Sequence variants of a minibinder against a Bacillales cupin domain

The target was a cupin domain-containing protein from Bacillales, and the sequence used may represent one domain of it.

Target sequence: MKDLFSVDITNSEWKFVMDGIEQIPLRDENGELRYVVRFAPGAKFPQHTHKDTEELFVLDGTLISNDVEYGAGSYLCYGPNTKHEPWSEKGCLVLVMERNAG

The modelled site spanned strand residues of the target, including F16 to M18, Q23, Y35, H48 to H50 and E98, and loop residues such as D19, K44 to Q47 and K51.

The starting design was an 80-residue minibinder: QFTFKDLEEVKKYLPLPISFYNFAFDFLTTAEKVEKFEKGKKGEKPTKEDKEYYKKAKEEFEENMKRAMKLVEEKKRALQ

Backbone model:
């Protein structure tokens, strides 16, 4: 890793993930993956099981996960073998921190 | 019909979030159980939840994989 690594998401290209969900990759190094993910209003990520710890920080808007609403400033941590189906009624921007255990 | 091999192909060429692959793996695992049972084949019996997840997620899984495989083909073409 360089001494300093930075990404300005206001000058980055949004890349397609699935309908209504886009990402800006930040770092993919040493099994540590970091992205900013944007949910359009009404967008839903289908239910899935986490195989490793996943951490989220809501940067803007509101994320709904397992019927609980999380606004900007919220930190979420999903341990291994948990399930969720995150979605956003009005849209949101989320920092996602995942581990690629290989 | 998409398979676990198709999912491995997507992983090889596309930098998608791990949750994308977790969804695809969960669906394929569930689909294998449900479809084997419906065909009368030996295997674990699907639960009501398995059948419900299969019905709920099938269309979205197929659309996600269709688009992902299209991007894989574009990437392969660009590498030639």
């Amino acid at each position: 890793m360089k001494d300093l690594f930075s990404v300005d998401i206001t000058n980055s290209e949004w890349k397609f993930v699935m309908d209504g969900i886009e990402q800006i990759p930040l770092r993919d190094e040493n099994g540590e993956l970091r992205y900013v993910v944007r949910f359009a209003p009404g967008a839903k990520f289908p239910q899935h099981t986490h195989k490793d710890t996943e951490e989220l920080f809501v940067l803007d808007g509101t994320l709904i996960s397992n019927d609980v609403e999380y606004g900007a400033g919220s930190y979420l941590c999903y341990g291994p073998n948990t399930k969720h189906e995150p979605w956003s009624e009005k849209g949101c921007l989320v920092l996602v921190m995942e581990r690629n255990a290989g | 019909q998409f398979t676990f091999k198709d999912l491995e192909e997507v992983k090889k060429y596309l930098p998608l979030p791990i949750s994308f692959y977790n969804f695809a793996f969960d669906f394929l695992t569930t689909a294998e159980k449900v479809e084997k049972f419906e065909k009368g084949k030996k295997g674990e019996k699907p639960t009501k939840e398995d059948k419900e997840y299969y019905k709920k997620a099938k269309e979205e899984f197929e659309e996600n994989m269709k688009r992902a495989m299209k991007l894989v083909e574009e990437k392969k073409r660009a590498l030639q």

All structures and outcomes were computed predictions, and none was confirmed by experiment. Each trial edited the best binder so far, called the parent sequence, and was compared with it.

Trial 1 made the edit F20V in helix 2. The starting design had no reliable pose, so the contacts of F20 were unknown. The edit was predicted to boost binding and was kept. The binder now adopted a confident pose with V20 against target F45, which suggested that the phenyl ring had been too bulky to let the helix settle there.

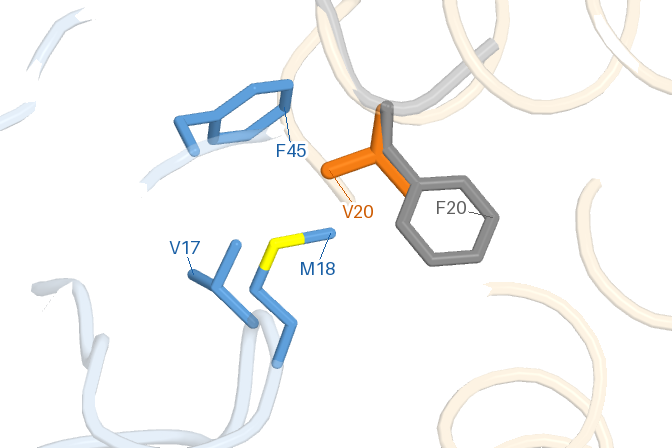
F20V beside target V17, M18 and F45, with the old side chain in gray, the new one in orange and target residues in blue. Dashes in these pictures mark polar contacts in a single prediction; the text counts only contacts that most of the models share.

Trial 2 tested F23M in helix 2, where the phenylalanine rested on target M18 and P46. Predicted binding was reduced, and F23 stayed. The variant could not be placed with confidence. A flexible methionine probably covered this nonpolar patch less well than a flat, rigid ring.

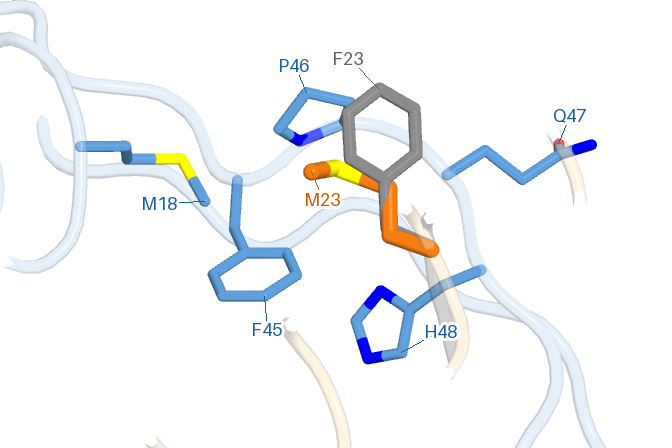
F23M with target M18 and F45 to H48.

Trial 3 introduced Y53S in helix 3. The tyrosine lay against target Q47 and hydrogen bonded to its backbone. The variant came out behind in the prediction and was dropped. No dependable pose emerged. Serine retained a hydroxyl but presumably lacked both the reach for that bond and the surface for packing.

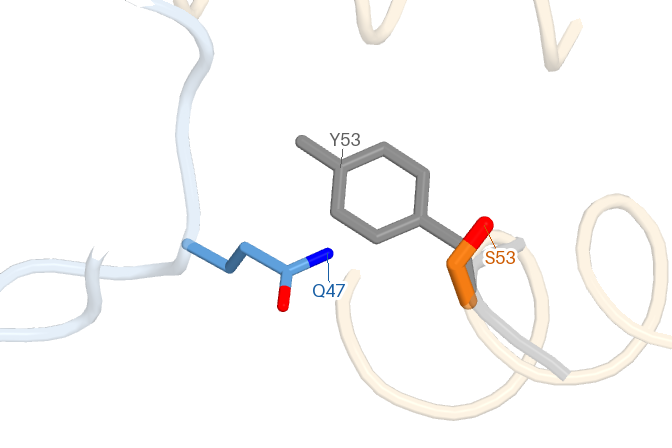
Y53S near target Q47, with the variant laid onto the pose of the parent sequence.

Trial 4 combined P17H/D26L. P17, in the loop before helix 2, contacted target V17, Q23 and Y35, while D26 in helix 2 hydrogen bonded to the backbone and side chain of target T49. The pair was predicted to diminish binding greatly and was not kept. Its pose was uncertain. Leucine could not supply the aspartate's hydrogen bonds and histidine may have loosened the loop, but this trial did not separate the two effects.

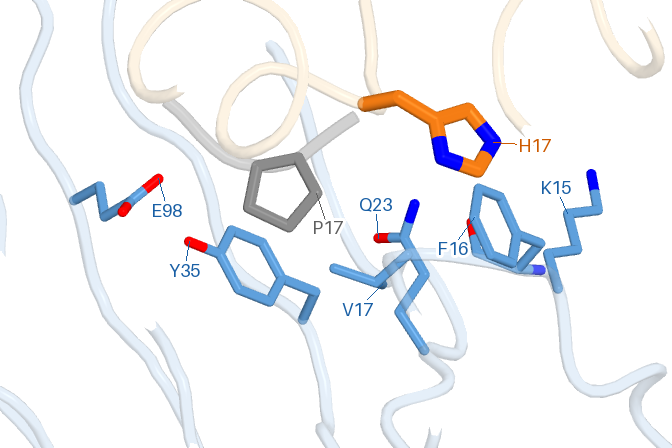
P17H overlaid on the pose of the parent sequence, near target V17, Q23, Y35 and E98.

Trial 5, D26S/L71F, changed the same partner of target T49 together with a helix 3 leucine that touched target F16. The variant was expected to be a much weaker binder and was set aside. It too had no reliable placement. Serine may have been too short to hold target T49, or the new ring may have crowded target F16.

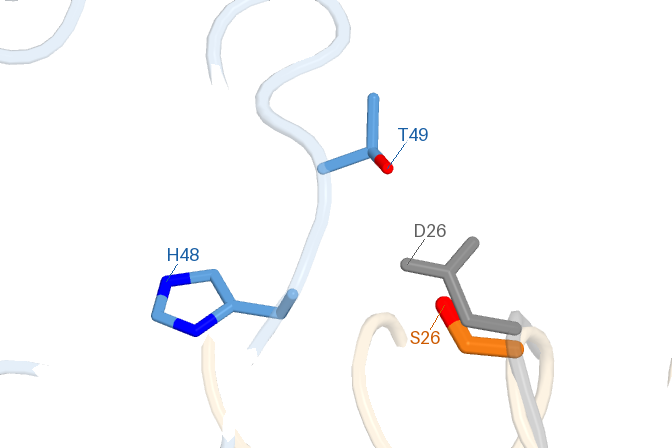
D26S overlaid on the pose of the parent sequence, beside target H48 and T49.

Trial 6 made P17H alone, replacing the proline seated against target V17, Q23 and Y35. Predicted binding was reduced, and the parent sequence stood. The binder again lacked a confident pose, consistent with proline shaping the loop to fit this surface. The loss was smaller than in trial 4, implying that D26L had added a cost there.

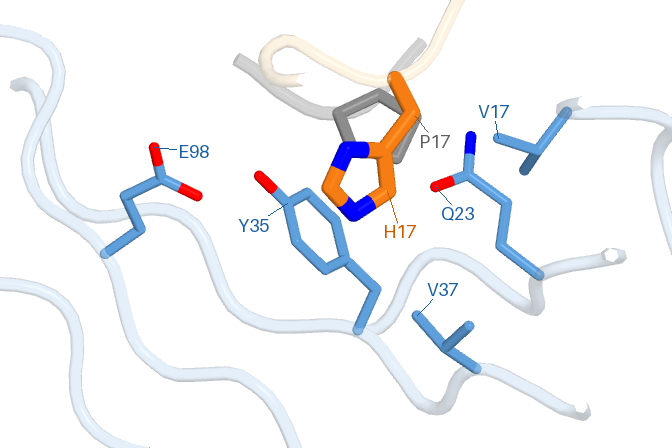
P17H among target V17, Q23, Y35, V37 and E98.

Trial 7 placed E60F in helix 3, where the glutamate leaned on target P46. The variant came out ahead in the prediction and became the parent sequence. F60 retained that contact and also reached target M18. An aromatic ring likely suited these nonpolar side chains better than a carboxylate, which is costly to shield from water.

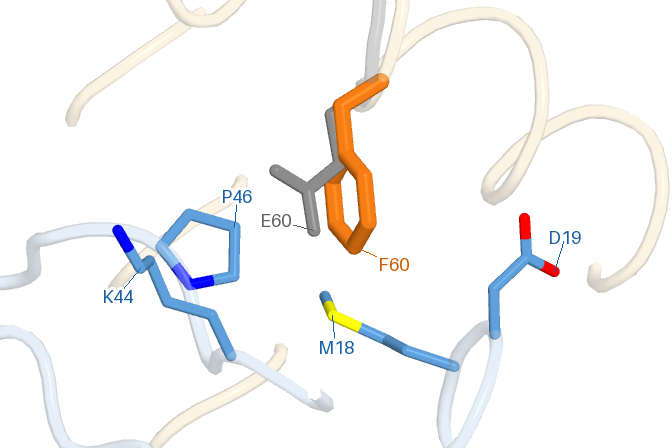
E60F with target M18, D19, K44 and P46.

Trial 8 reversed a charge in helix 3 with E63R. The glutamate had sat close to another acid, target D19. Predicted binding was improved, and the edit was carried forward. R63 formed a salt bridge with target D19. Turning repulsion into attraction apparently outweighed two losses elsewhere, the hydrogen bond from binder S19 to target H48 and the contact of binder F23 with target M18.

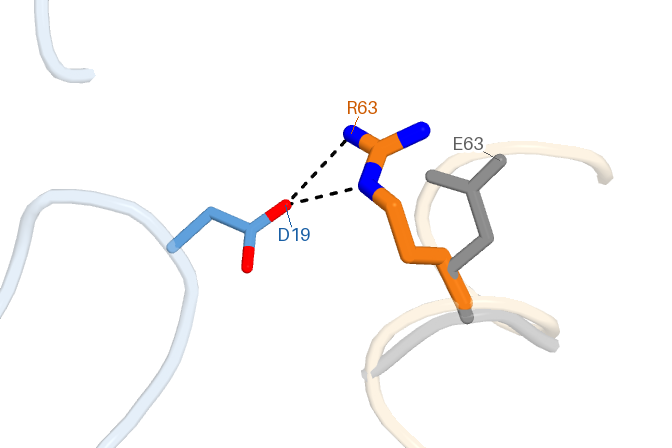
E63R beside target D19.

Trial 9 tested R67K in helix 3, where the arginine lay on target F16 and formed a salt bridge with target D19. Predicted binding was essentially unchanged, and R67 was retained. Lysine made both interactions, so either long, positive side chain seemed adequate. The two contacts lost in trial 8 returned without evident benefit.

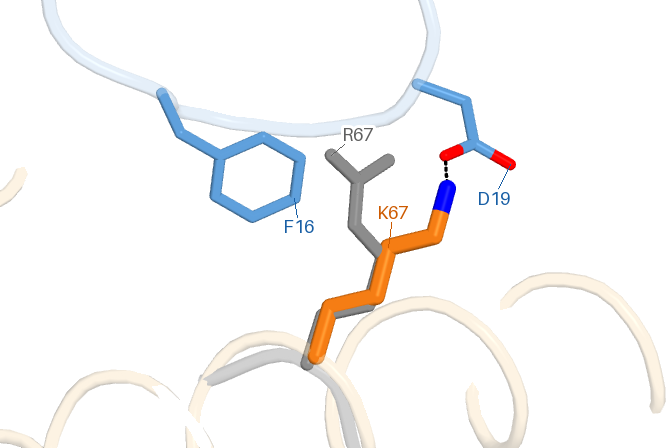
R67K with target F16 and D19.

Trial 10 made P17S at the loop position that contacted target V17, Q23 and Y35. The variant was expected to be a weaker binder and was dropped. Of these partners, serine kept only Y35, although binder I18 gained a contact with target R99. As with histidine, the likely cost was the loss of proline's compact nonpolar ring and its restraint on the backbone.

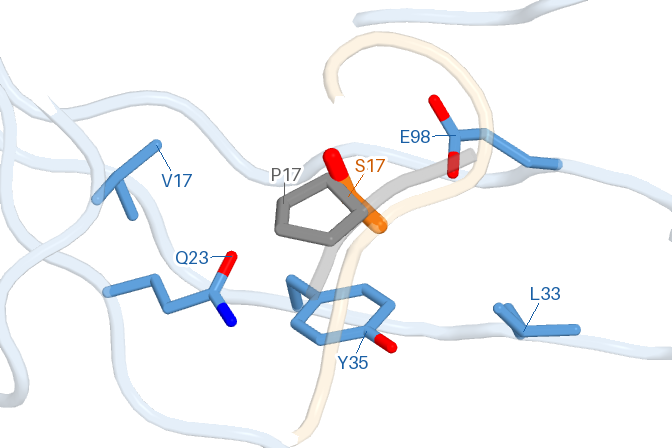
P17S among target V17, Q23, L33, Y35 and E98.

Trial 11 combined V20A/A57N. V20 in helix 2 was by then packed against target M18 and F45, whereas A57 in helix 3 had no consistent target contact. The pair was predicted to boost binding, and both edits entered the parent sequence. A20 only grazed target V17, M18 and F45, and N57 brushed target P46. These light contacts did not explain the gain, and neither edit could be credited alone.

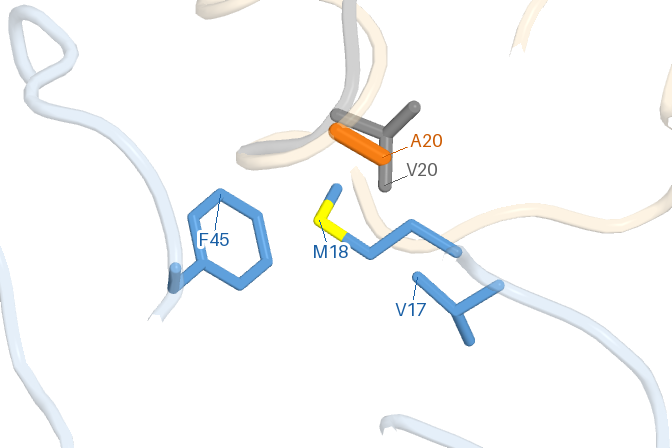
V20A beside target V17, M18 and F45.

Trial 12 introduced A68I in helix 3, where the alanine made marginal contact with target F16. The variant came out about level in the prediction and was not adopted. Isoleucine did pack against that ring, but extra coverage may have mattered little with binder R67 and L71 already there.

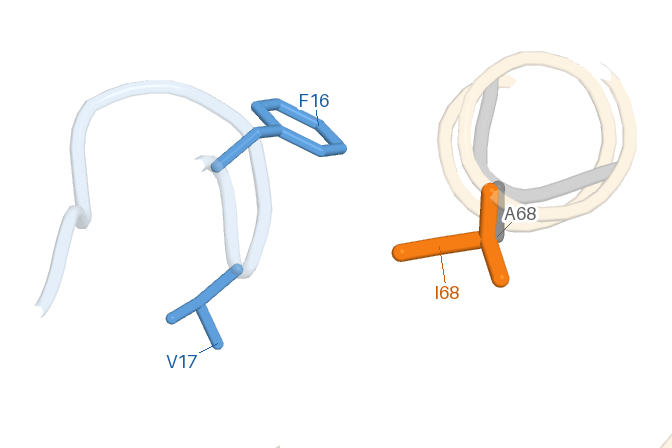
A68I with target F16 and V17.

Trial 13 tested P15I/R67K. The backbone of loop residue P15 hydrogen bonded to target Q23, and R67 engaged target F16 and D19. Predicted binding was about the same, so the parent sequence remained. Both new residues preserved these interactions, and I15 added packing against target P25, while binder F60 lost a contact with target D19. A bond made through the backbone plausibly depended little on the side chain at position 15.

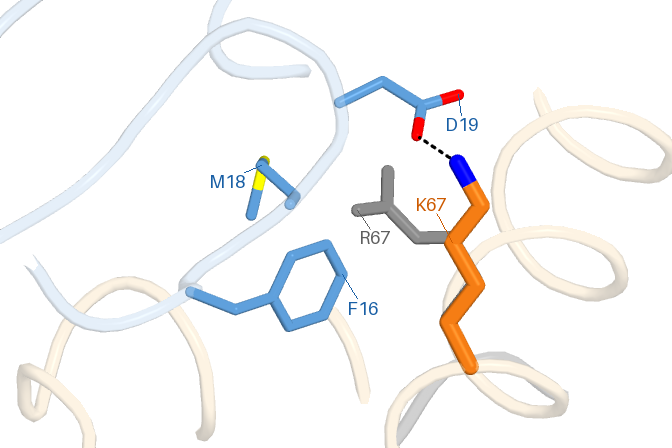
R67K near target F16, M18 and D19.

Trial 14 made F25E in helix 2, where the ring only skimmed target K51. The variant was expected to be a stronger binder and was kept. E25 formed a salt bridge with that lysine. The gain probably came from exchanging a poorly used hydrophobic group for a complementary charge.

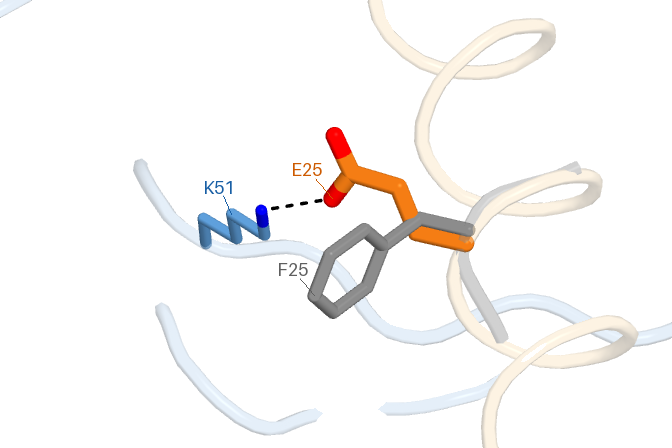
F25E beside target K51.

Trial 15 combined I18P/N64S. I18 in helix 2 contacted target L33, E98 and N100, and its backbone hydrogen bonded to E98. N64 in helix 3 lay against target M18 and D19 and bonded to the D19 backbone. Predicted binding was sharply reduced, and neither edit was kept. P18 retained the packing but lost the hydrogen bond, while S64 kept its bond but no longer packed against target D19. Binder S19 also lost its bond to target E54 and its backbone bond to target E98. Elsewhere, binder F23 regained target M18, and binder K56 came near the like-charged target K44. Proline has no amide hydrogen and may have disrupted the polar network at the start of the helix, although a contribution from N64S could not be excluded.

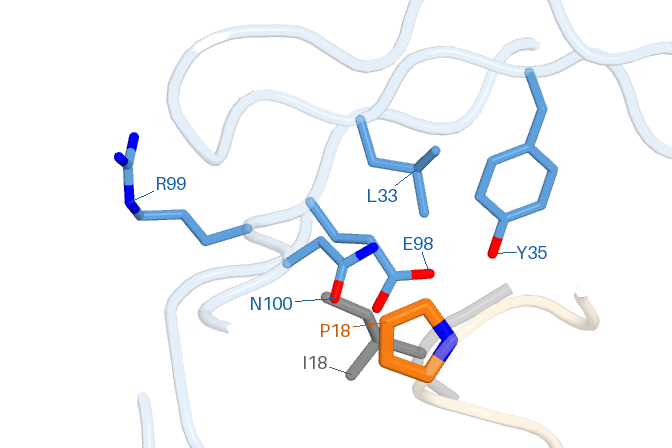
I18P with target L33, Y35 and E98 to N100.

Trial 16 tested A20Y, replacing the helix 2 alanine that lightly touched target V17, M18 and F45. The variant came out far behind in the prediction and was discarded. Y20 packed only against target M18, and binder N64 lost its packing against target D19. Together with the starting phenylalanine, this suggested that position 20 had too little room for an aromatic ring.

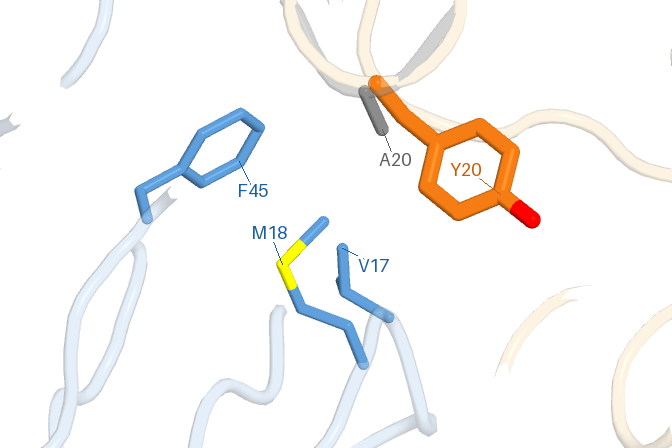
A20Y beside target V17, M18 and F45.

Trial 17 made S19M/N64Y. S19 in helix 2 sat against target F45 and H48 and hydrogen bonded to target E54 and E98, also reaching E98 through its backbone. N64 contacted target M18 and D19 and bonded to the D19 backbone. The pair was predicted to diminish binding and was not kept. M19 packed against target F45, H48, E54 and V96 but retained only the backbone bond. Y64 lay on target F16 and M18 and no longer engaged D19. The added nonpolar contact apparently did not repay the lost hydrogen bonds, though each edit's share was unresolved.

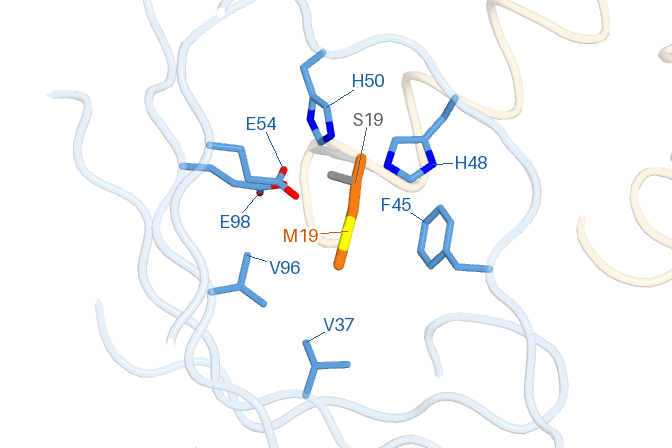
S19M among target F45, H48, E54, V96 and E98.

The best design overall was the parent sequence established in trial 14. It differed from the start by F20A/F25E/A57N/E60F/E63R, had a confidently modelled interface and was expected to be a much stronger binder.

Final sequence: QFTFKDLEEVKKYLPLPISAYNFAEDFLTTAEKVEKFEKGKKGEKPTKEDKEYYKKNKEFFERNMKRAMKLVEEKKRALQ

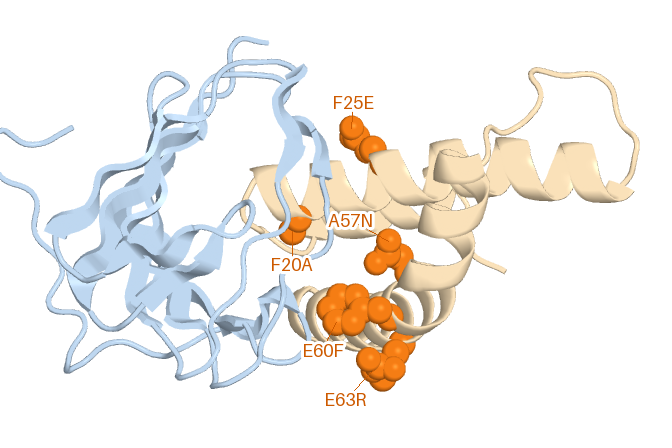
The whole final complex, with the target in pale blue, the binder in pale orange and side chains that differ from the start as orange spheres.

Along the binder's loop and helix 2, the predictions favored proline at 17 against target V17, Q23 and Y35, a small residue at 20 facing target F45, and phenylalanine at 23 on target P46. Polar contacts flanked this packing, with binder I18 and S19 bonding to target E98, S19 also to target E54, an acid at 25 pairing with target K51, and D26 holding target T49. The evidence for positions 18, 19 and 26, as for 64, came only from paired edits.

On helix 3, the predictions favored tyrosine at 53 reaching target Q47, phenylalanine at 60 over target M18 and P46, and positive side chains at 63 and 67 joining N64 around target D19. Extra hydrophobic contact at binder positions 15 and 68 brought no apparent benefit. The features to avoid, by the same predictions, were an aromatic ring at 20, an acid at 60 or 63, histidine or serine at 17, methionine at 23, serine at 53 and, less certainly, substitutions that removed the hydrogen bonds at 18, 19, 26 or 64.